# Refining a minibinder against a Streptomyces carrier domain

The target was a carrier domain-containing protein from Streptomyces, possibly just one domain of it. Its binding site spanned helices and a connecting loop, mixing hydrophobic and charged side chains.

Target sequence: MEQAATGTEETTLTAVRDVVAPLWCEALQVPEVADADDFFALGGHSLAALHVMTTVEQTYQVELGGVRDIWENPTLGEFVAAVAALVTDPAE

Starting 85-residue minibinder: SMNEEISKRLKKIAKKFYKEIEKGNYDKAEEYLEEYSRVQDEEGRYIKRLYREGKMKELLKSLELAKKHFINYKVMEEVLKEARQ

Modelled complex:
């Protein structure tokens, strides 16, 4: 039975998406983004990706790993999942 | 400079990686790939520091280098994968 964890994780994923998606829209100058959208395929550049990453890290007081993750996890869905995992279960 | 130090370390690790690939020592090559990744983590912390300090010229240079280092990492990763087939 995996029912309790699903509810909490869905709430966290939704909350994280609600923070991250507008940051991407602003950085990319698009009205909306979907989980499968790749930051760089939509015209993003490394500095904009770094800005989004550091803004999220400051917002949630987490560390997302190395800067190379900018290129490793480039879709919205991947990025949101990585952030939500850290918010739910911090590295300590 | 920190960029020169990081680049020198990554170049040395990459050379060791390819040497072990030539020898067929794939577990050892994987260890060097992991070491490369750990130095990239140091690079990332330096880049974030430059960003917070507003050192934009050095930051942009460091991001270009880090992108090249990431591409090199992915090439090495693929080389190891193909070698192990």
């Amino acid at each position: 039975m995996e029912q309790a964890a699903t509810g909490t994780e869905e709430t966290t994923l939704t909350a994280v998406r609600d923070v991250v998606a507008p940051l991407w829209c602003e950085a990319l100058q698009v009205p909306e983004v979907a989980d499968a959208d790749d930051f760089f395929a939509l015209g993003g550049h490394s500095l904009a990706a770094l800005h989004v990453m550091t803004t999220v890290e400051q917002t949630y007081q987490v560390e997302l790993g190395g800067v190379r993750d900018i290129w490793e996890n480039p879709t919205l869905g991947e990025f949101v999942a990585a952030v939500a995992a850290l918010v739910t279960d911090p590295a300590e | 400079s920190m960029n020169e130090e990081i680049s020198k370390r990554l170049k040395k690790i990459a050379k060791k990686f390819y040497k072990e690939i030539e020898k067929g020592n794939y577990d050892k090559a994987e260890e060097y790939l992991e070491e490369y990744s750990r130095v990239q983590d140091e690079e990332g912390r330096y880049i974030k520091r430059l960003y917070r300090e507003g050192k934009m010229k050095e930051l942009l240079k460091s991001l270009e280098l880090a992108k090249k280092h990431f591409i090199n990492y992915k090439v090495m990763e693929e080389v190891l994968k193909e070698a192990r087939q």

All structures and changes in binding described here were computed, and none was checked by measurement.

Initially, the binder's Ile47, Tyr51, Leu59 and Leu63 gathered around target Leu50, while its Ala66, Lys67 and Phe70 lay against target Trp71. Its Ser37, Lys48 and Lys74 made polar contacts with target Arg68, Glu57 and Glu72, respectively. In each round, a script made replacements in the best binder so far, called the reference.

## Round 1: glutamate 22 to lysine, lysine 67 to valine

With Lys22 and Val67 introduced, predicted affinity fell, and neither was kept. Glu22, on helix 1, had no stable contact, whereas Lys67, on helix 3, had rested against target Trp71. The variant could not be placed reliably, so its contacts offered no explanation.

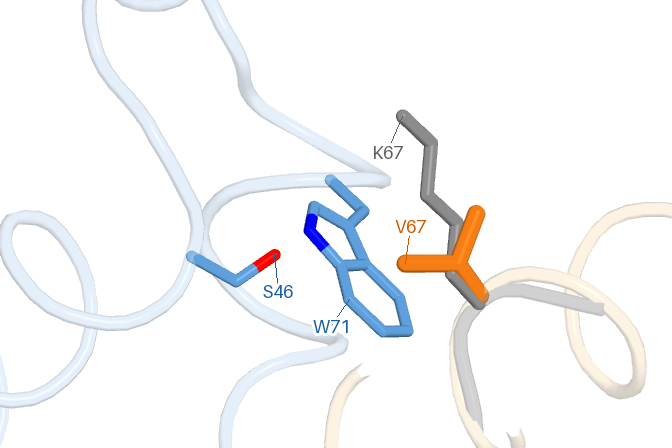
Lysine 67 to valine near target Ser46 and Trp71, with the old side chain gray, the new one orange and target residues blue. Here and below, any dashes link polar atoms that lie close in one sampled model; some don't hold up in repeat predictions, and the text doesn't count them.

## Round 2: lysine 74 to arginine

Computed affinity with Arg74 stood below that of the reference, so lysine stayed. Lys74, on helix 3, had formed a salt bridge with target Glu72, but arginine found no lasting partner. Both are positive, which suggests that side-chain geometry mattered as well as charge.

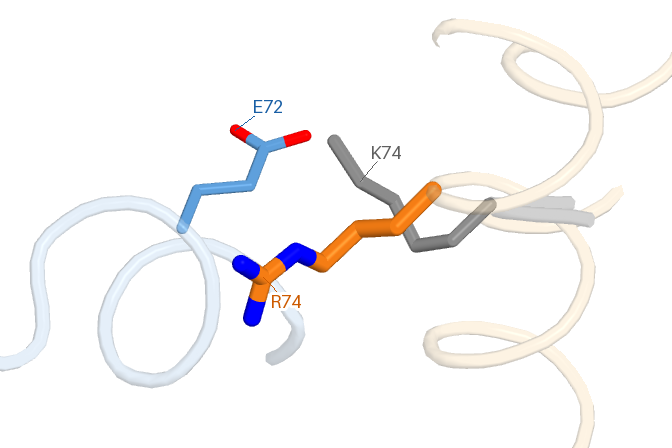
Lysine 74 to arginine beside target Glu72.

## Round 3: glycine 44 to tryptophan, lysine 67 to valine

Modelled binding was impaired with Trp44 and Val67, and the pair was dropped. Gly44, on helix 2, had only grazed target Val67, and the binder's Lys67 had touched target Trp71. No dependable arrangement emerged to show which replacement was responsible.

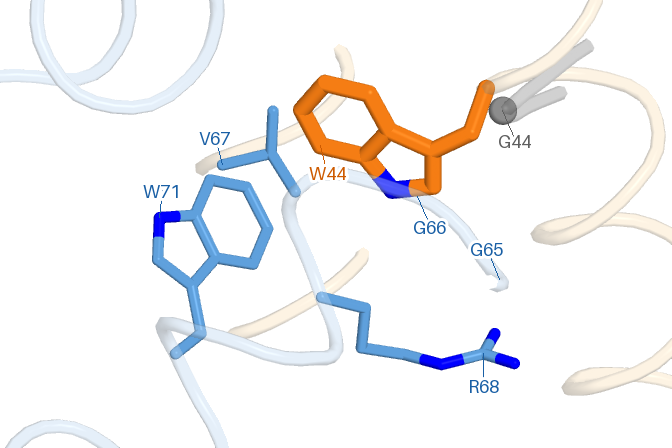
Glycine 44 to tryptophan near target Gly65, Gly66, Val67, Arg68 and Trp71.

## Round 4: methionine 56 to alanine, phenylalanine 70 to glycine

Engineered into the reference, Ala56 and Gly70 greatly loosened predicted binding and were discarded. On helix 3, Met56 had brushed target Leu47, and Phe70 had covered target Trp71 and Glu72. Glycine removes the ring and tends to destabilize helices, a plausible cost, although the replacements were not separated and the complex was uncertain.

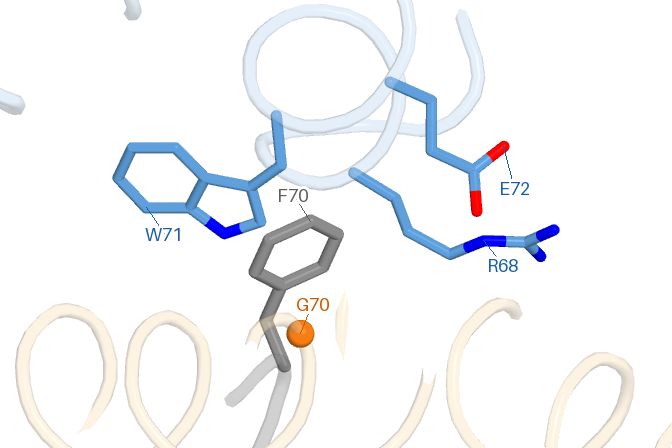
Phenylalanine 70 to glycine beside target Arg68, Trp71 and Glu72.

## Round 5: leucine 59 to valine, alanine 66 to valine

With both valines in helix 3, computed affinity dropped, leaving the reference unchanged. Leu59 had contacted target Leu50, and Ala66 target Trp71. Valine branches close to the backbone and suits helices less well than either, but there was no trustworthy placement to support that explanation.

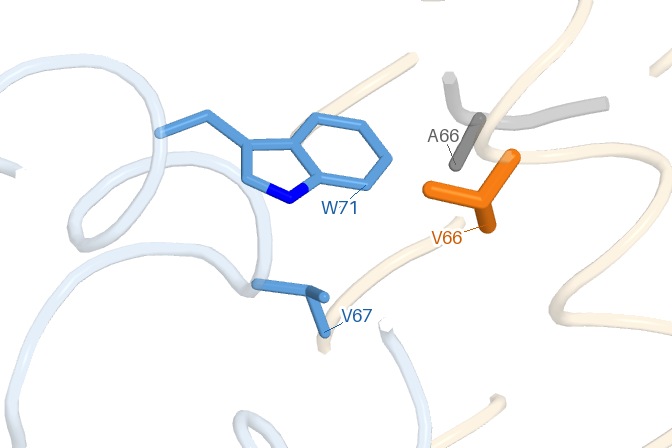
Alanine 66 to valine near target Val67 and Trp71.

## Round 6: serine 37 to aspartate, arginine 45 to lysine, leucine 63 to tryptophan

Predicted affinity with Asp37, Lys45 and Trp63 came in below the reference, which was retained. On helix 2, Ser37 had hydrogen-bonded to target Arg68, while Arg45 lacked a regular partner. Leu63, on helix 3, had met target Ser46, Leu47 and Leu50. The new contacts were too uncertain to interpret.

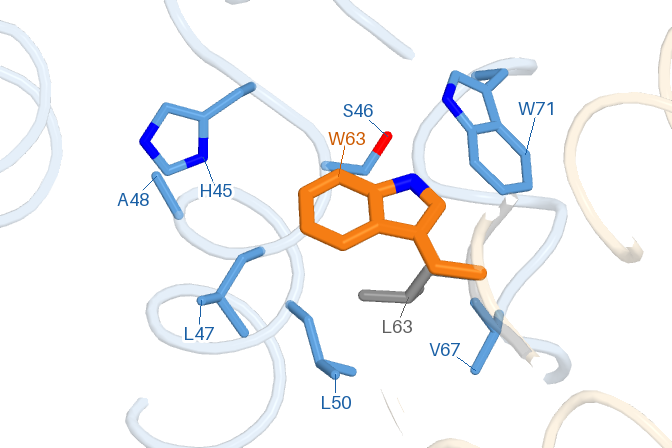
Leucine 63 to tryptophan, laid onto the earlier design's pose, near target Ser46, Leu47, Leu50, Val67 and Trp71.

## Round 7: leucine 60 to glutamine, leucine 63 to tryptophan, phenylalanine 70 to tyrosine

Modelled binding improved with Gln60, Trp63 and Tyr70, and this design became the reference. Leu60 had hardly reached target Leu47, whereas glutamine hydrogen-bonded to target Ser46. Trp63 kept leucine's contacts with target Ser46 and Leu50, left Leu47, and spread onto Ala49, Met53, Val67 and Trp71. Tyr70 stayed against target Trp71, met Arg68 and hydrogen-bonded to Glu72.

A broad ring on the hydrophobic patch, flanked along helix 3 by hydrogen bonds, probably suited this surface, though the credit belonged to the set.

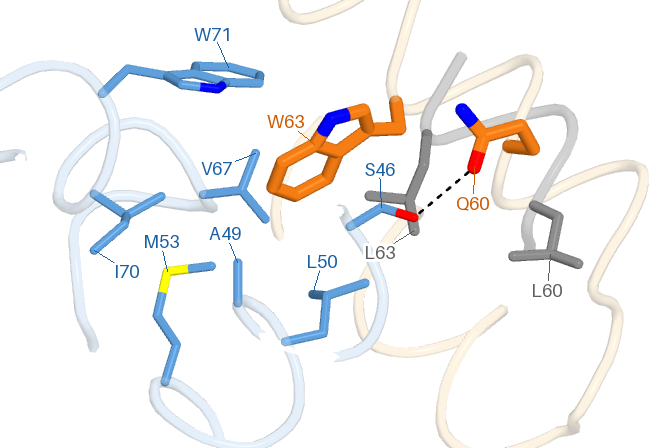
Leucine 63 to tryptophan and leucine 60 to glutamine with target Ser46, Leu50, Met53, Val67 and Trp71.

## Round 8: glycine 44 to tryptophan, tyrosine 73 to phenylalanine

Built into the reference, Trp44 and Phe73 weakened predicted binding and were rejected. Where glycine had skimmed the surface, Trp44 lay against target Leu50, Met53, Gly66 and Val67 and hydrogen-bonded to Glu57. Position 73 stayed disengaged.

However, the binder's Gln40 lost target Arg68, its Ile47 lost target Val67, and its Lys48 lost a hydrogen bond to the target's Leu64 backbone. Those losses, or an effect of Phe73 on the fold, may have outweighed the gains.

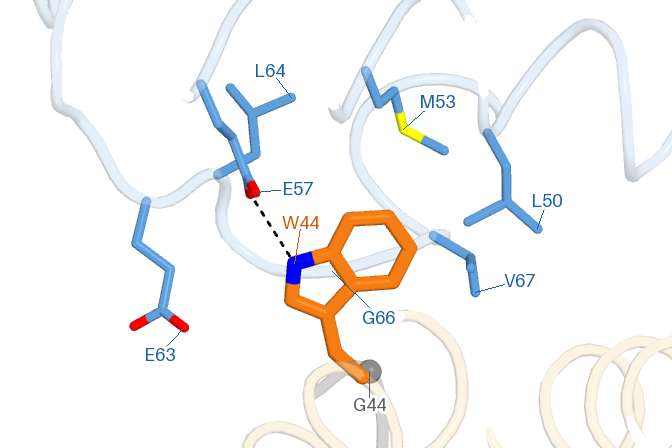
Glycine 44 to tryptophan among target Leu50, Met53, Glu57, Gly66 and Val67.

## Round 9: lysine 67 to valine

With Val67 introduced alone, computed affinity fell, and lysine was retained. Both side chains touched target Trp71, but the binder's Tyr70 lost its hydrogen bond to target Glu72. In this background, the cost may therefore have been indirect.

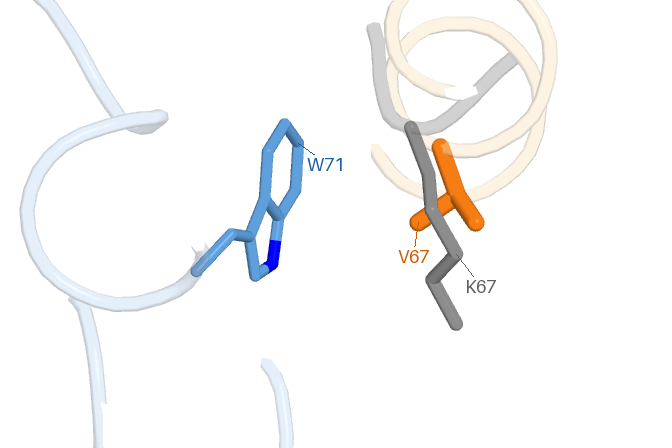
Lysine 67 to valine against target Trp71.

## Round 10: arginine 49 to lysine, tryptophan 63 to leucine

Expected affinity with Lys49 and Leu63 lay below the reference, so neither carried forward. Position 49, on helix 2, made no persistent contact either way. Leu63 retained only Ser46 and Val67 from the target patch that tryptophan had covered, and the binder's Gln60 lost its hydrogen bond. The smaller side chain probably filled the space less well.

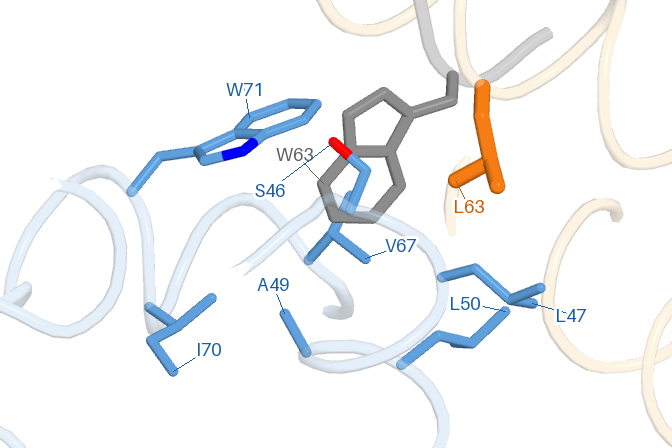
Tryptophan 63 to leucine near target Ser46, Ala49, Leu50, Val67 and Trp71.

## Round 11: arginine 45 to lysine, tryptophan 63 to leucine, asparagine 72 to alanine

Predicted binding suffered with Lys45, Leu63 and Ala72, and the reference stood. Arg45 had by now formed a salt bridge with target Glu63, which lysine did not maintain. The binder's Leu63 reached only target Ser46, Leu47 and Leu50, and its position 72 remained unengaged. Its Asp41 also lost a salt bridge to target Arg68, so both packing and charge pairing may have contributed.

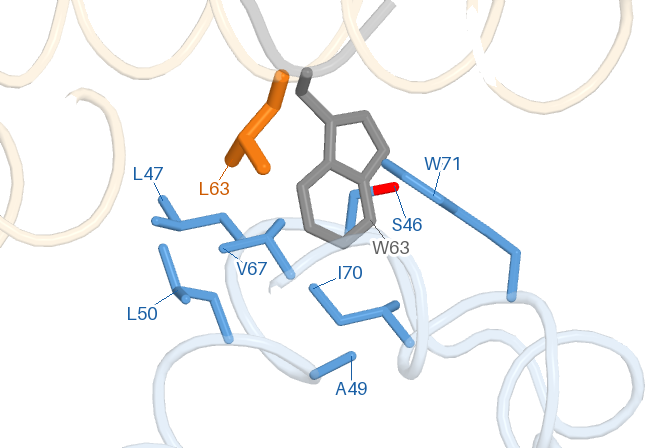
Tryptophan 63 to leucine beside target Ser46, Leu47, Leu50 and Trp71.

## Round 12: methionine 56 to phenylalanine

Engineered into the reference, Phe56 tightened modelled binding and was carried forward. Both methionine and phenylalanine rested on target Leu47, so no new partner explained the gain. A more rigid hydrophobic ring may have covered that leucine better than a flexible chain.

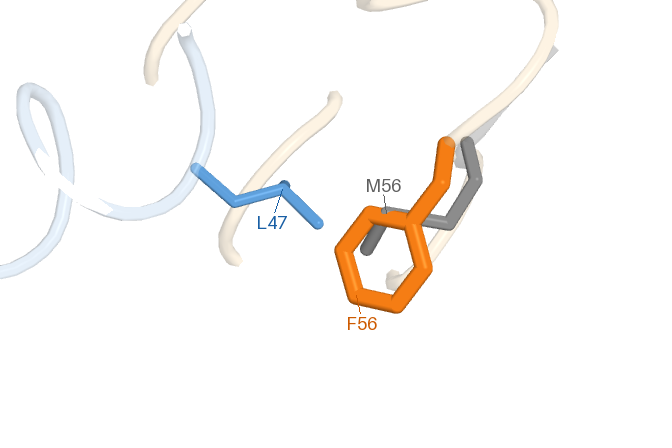
Methionine 56 to phenylalanine against target Leu47.

## Round 13: aspartate 41 to threonine, glycine 44 to tryptophan

With Thr41 and Trp44 in helix 2, predicted affinity rose, giving a new reference. Threonine gave up aspartate's salt bridge to target Arg68 and only brushed Glu63. Trp44 replaced glycine's marginal contact with packing across target Leu50, Met53, Glu57, Glu63, Gly65 and Gly66, plus hydrogen bonding to Glu57 and the Leu64 backbone. The binder's Lys48 also gained a salt bridge to target Glu63.

Tryptophan combines a large nonpolar face with a hydrogen-bond donor, which seemed to suit this junction of helix and loop. The contrast with rounds 3 and 8 suggested that the accompanying sequence mattered.

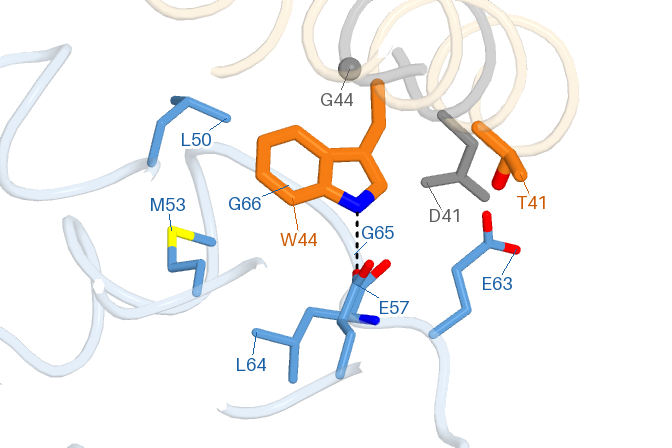
Glycine 44 to tryptophan and aspartate 41 to threonine with target Leu50, Met53, Glu57 and Glu63 through Gly66.

## Round 14: serine 37 to aspartate, lysine 67 to valine

Computed affinity with Asp37 and Val67 stood above the reference, and both were adopted. Ser37 had been left scarcely touching target Arg68, whereas aspartate formed a salt bridge with it. Binder position 67 contacted target Val67 and Trp71 before and after. Giving that arginine an acidic partner again was a plausible benefit, but aspartate was not introduced alone.

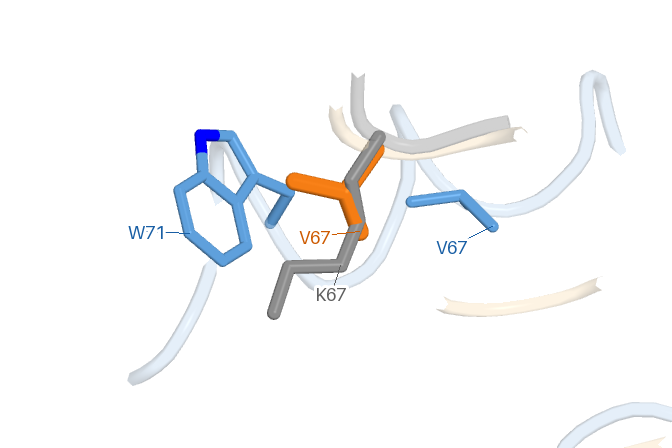
Lysine 67 to valine beside the target's Val67 and Trp71.

## Round 15: tryptophan 44 to glycine, tyrosine 70 to phenylalanine

Modelled binding was severely impaired with Gly44 and Phe70, and both were discarded. Glycine lost tryptophan's packing and hydrogen bonds, merely grazing target Gly65. Phe70 still lay against target Arg68, Trp71 and Glu72, but lacked the hydroxyl for bonding to that glutamate.

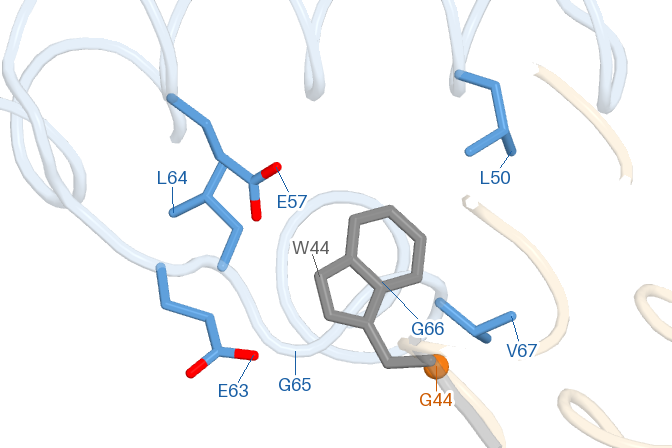
Tryptophan 44 to glycine near target Leu50, Glu57 and Glu63 through Val67.

## Round 16: tryptophan 44 to glycine

Placed alone in the reference, Gly44 greatly loosened predicted binding, so tryptophan stayed. Only faint contact with target Gly66 and Val67 remained at this position. Hydrogen bonds regained by the binder's Lys48 and Gln60 evidently did not compensate. This isolated Trp44 as a major contributor in this background, probably through filling the space beside the loop.

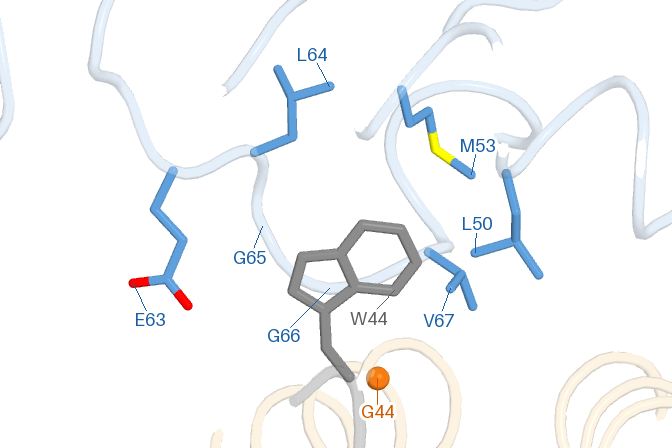
Tryptophan 44 to glycine beside target Leu50, Met53 and Glu63 through Val67.

## Round 17: lysine 23 to asparagine, tryptophan 44 to glutamate, arginine 45 to lysine

With Asn23, Glu44 and Lys45 introduced, computed affinity fell steeply, and none was kept. Position 23, on helix 1, stayed out of contact. Glu44 touched target Gly65 and paired with Arg68, but abandoned Leu50 and Met53. The salt bridges from binder positions 45 and 48 to target Glu63 also disappeared. The new charge pair apparently could not cover these losses.

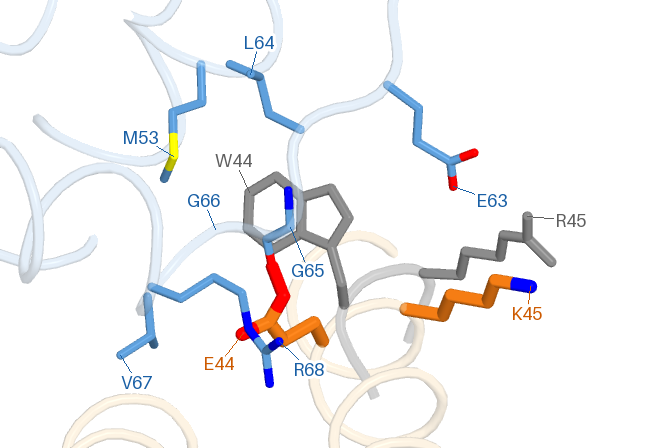
Tryptophan 44 to glutamate and arginine 45 to lysine near target Met53, Glu63, Gly65 and Arg68.

## Round 18: arginine 45 to lysine, lysine 48 to proline, tyrosine 51 to valine

Predicted affinity with Lys45, Pro48 and Val51 was far below the reference, which remained in place. Arg45 had paired with target Glu63, and Lys48 with target Glu57 and Glu63. Tyr51 had covered target Leu47, Leu50, His51 and Thr54. Proline may have distorted helix 2 while valine removed aromatic packing, but no reliable complex showed this.

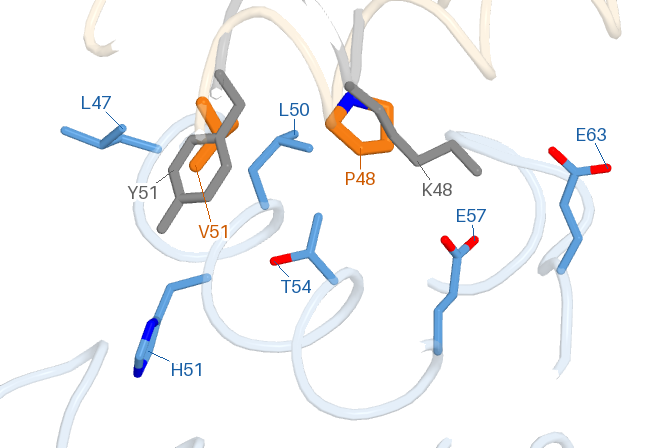
Lysine 48 to proline and tyrosine 51 to valine, laid onto the earlier design's pose, near target Leu50, His51, Thr54, Glu57 and Glu63.

## Round 19: aspartate 37 to glutamate

Modelled binding was roughly preserved with Glu37, and the reference kept aspartate. Glutamate maintained the salt bridge to target Arg68 and added packing against it, suggesting that either length of acidic side chain could serve.

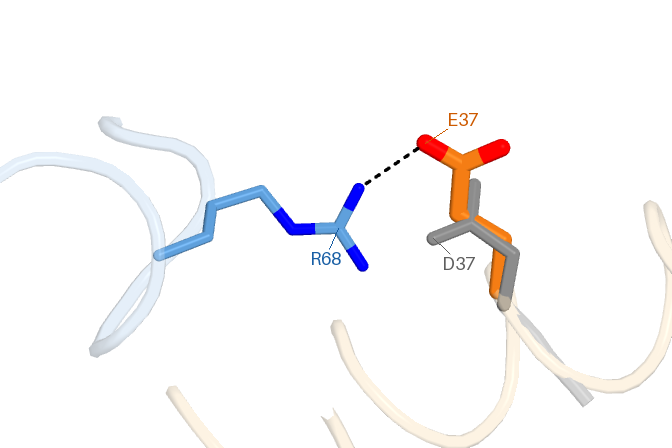
Aspartate 37 to glutamate beside target Arg68.

## The resulting design and what this target wants

The best design came from round 14 and included the replacements from rounds 7, 12 and 13. Its predicted binding was far better than the starting design's, with a confidently modelled interface.

Final sequence: SMNEEISKRLKKIAKKFYKEIEKGNYDKAEEYLEEYDRVQTEEWRYIKRLYREGKFKELQKSWELAVKHYINYKVMEEVLKEARQ

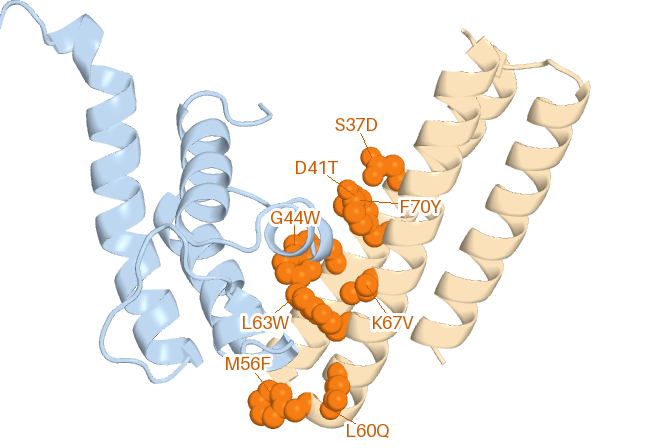
The whole final complex, with the target pale blue, the binder pale orange and side chains that differ from the start as orange spheres.

The predictions favored large aromatics around target Leu50 and Met53. The clearest case was binder Trp44, although it entered successfully only alongside Thr41; support for binder Trp63 came from combined replacements. The binder's Ile47, Tyr51 and Leu59 completed that packing, its Phe56 covered target Leu47, and its Tyr70 offered a ring to target Trp71 and a hydroxyl to target Glu72.

Around this core, the favored design matched charges: aspartate or glutamate at binder position 37 for target Arg68, and binder Arg45 and Lys48 for the target's Glu57 and Glu63 patch. The predictions argued against shrinking the aromatics, putting glycine or proline at helical contact positions, and assuming that lysine and arginine are interchangeable.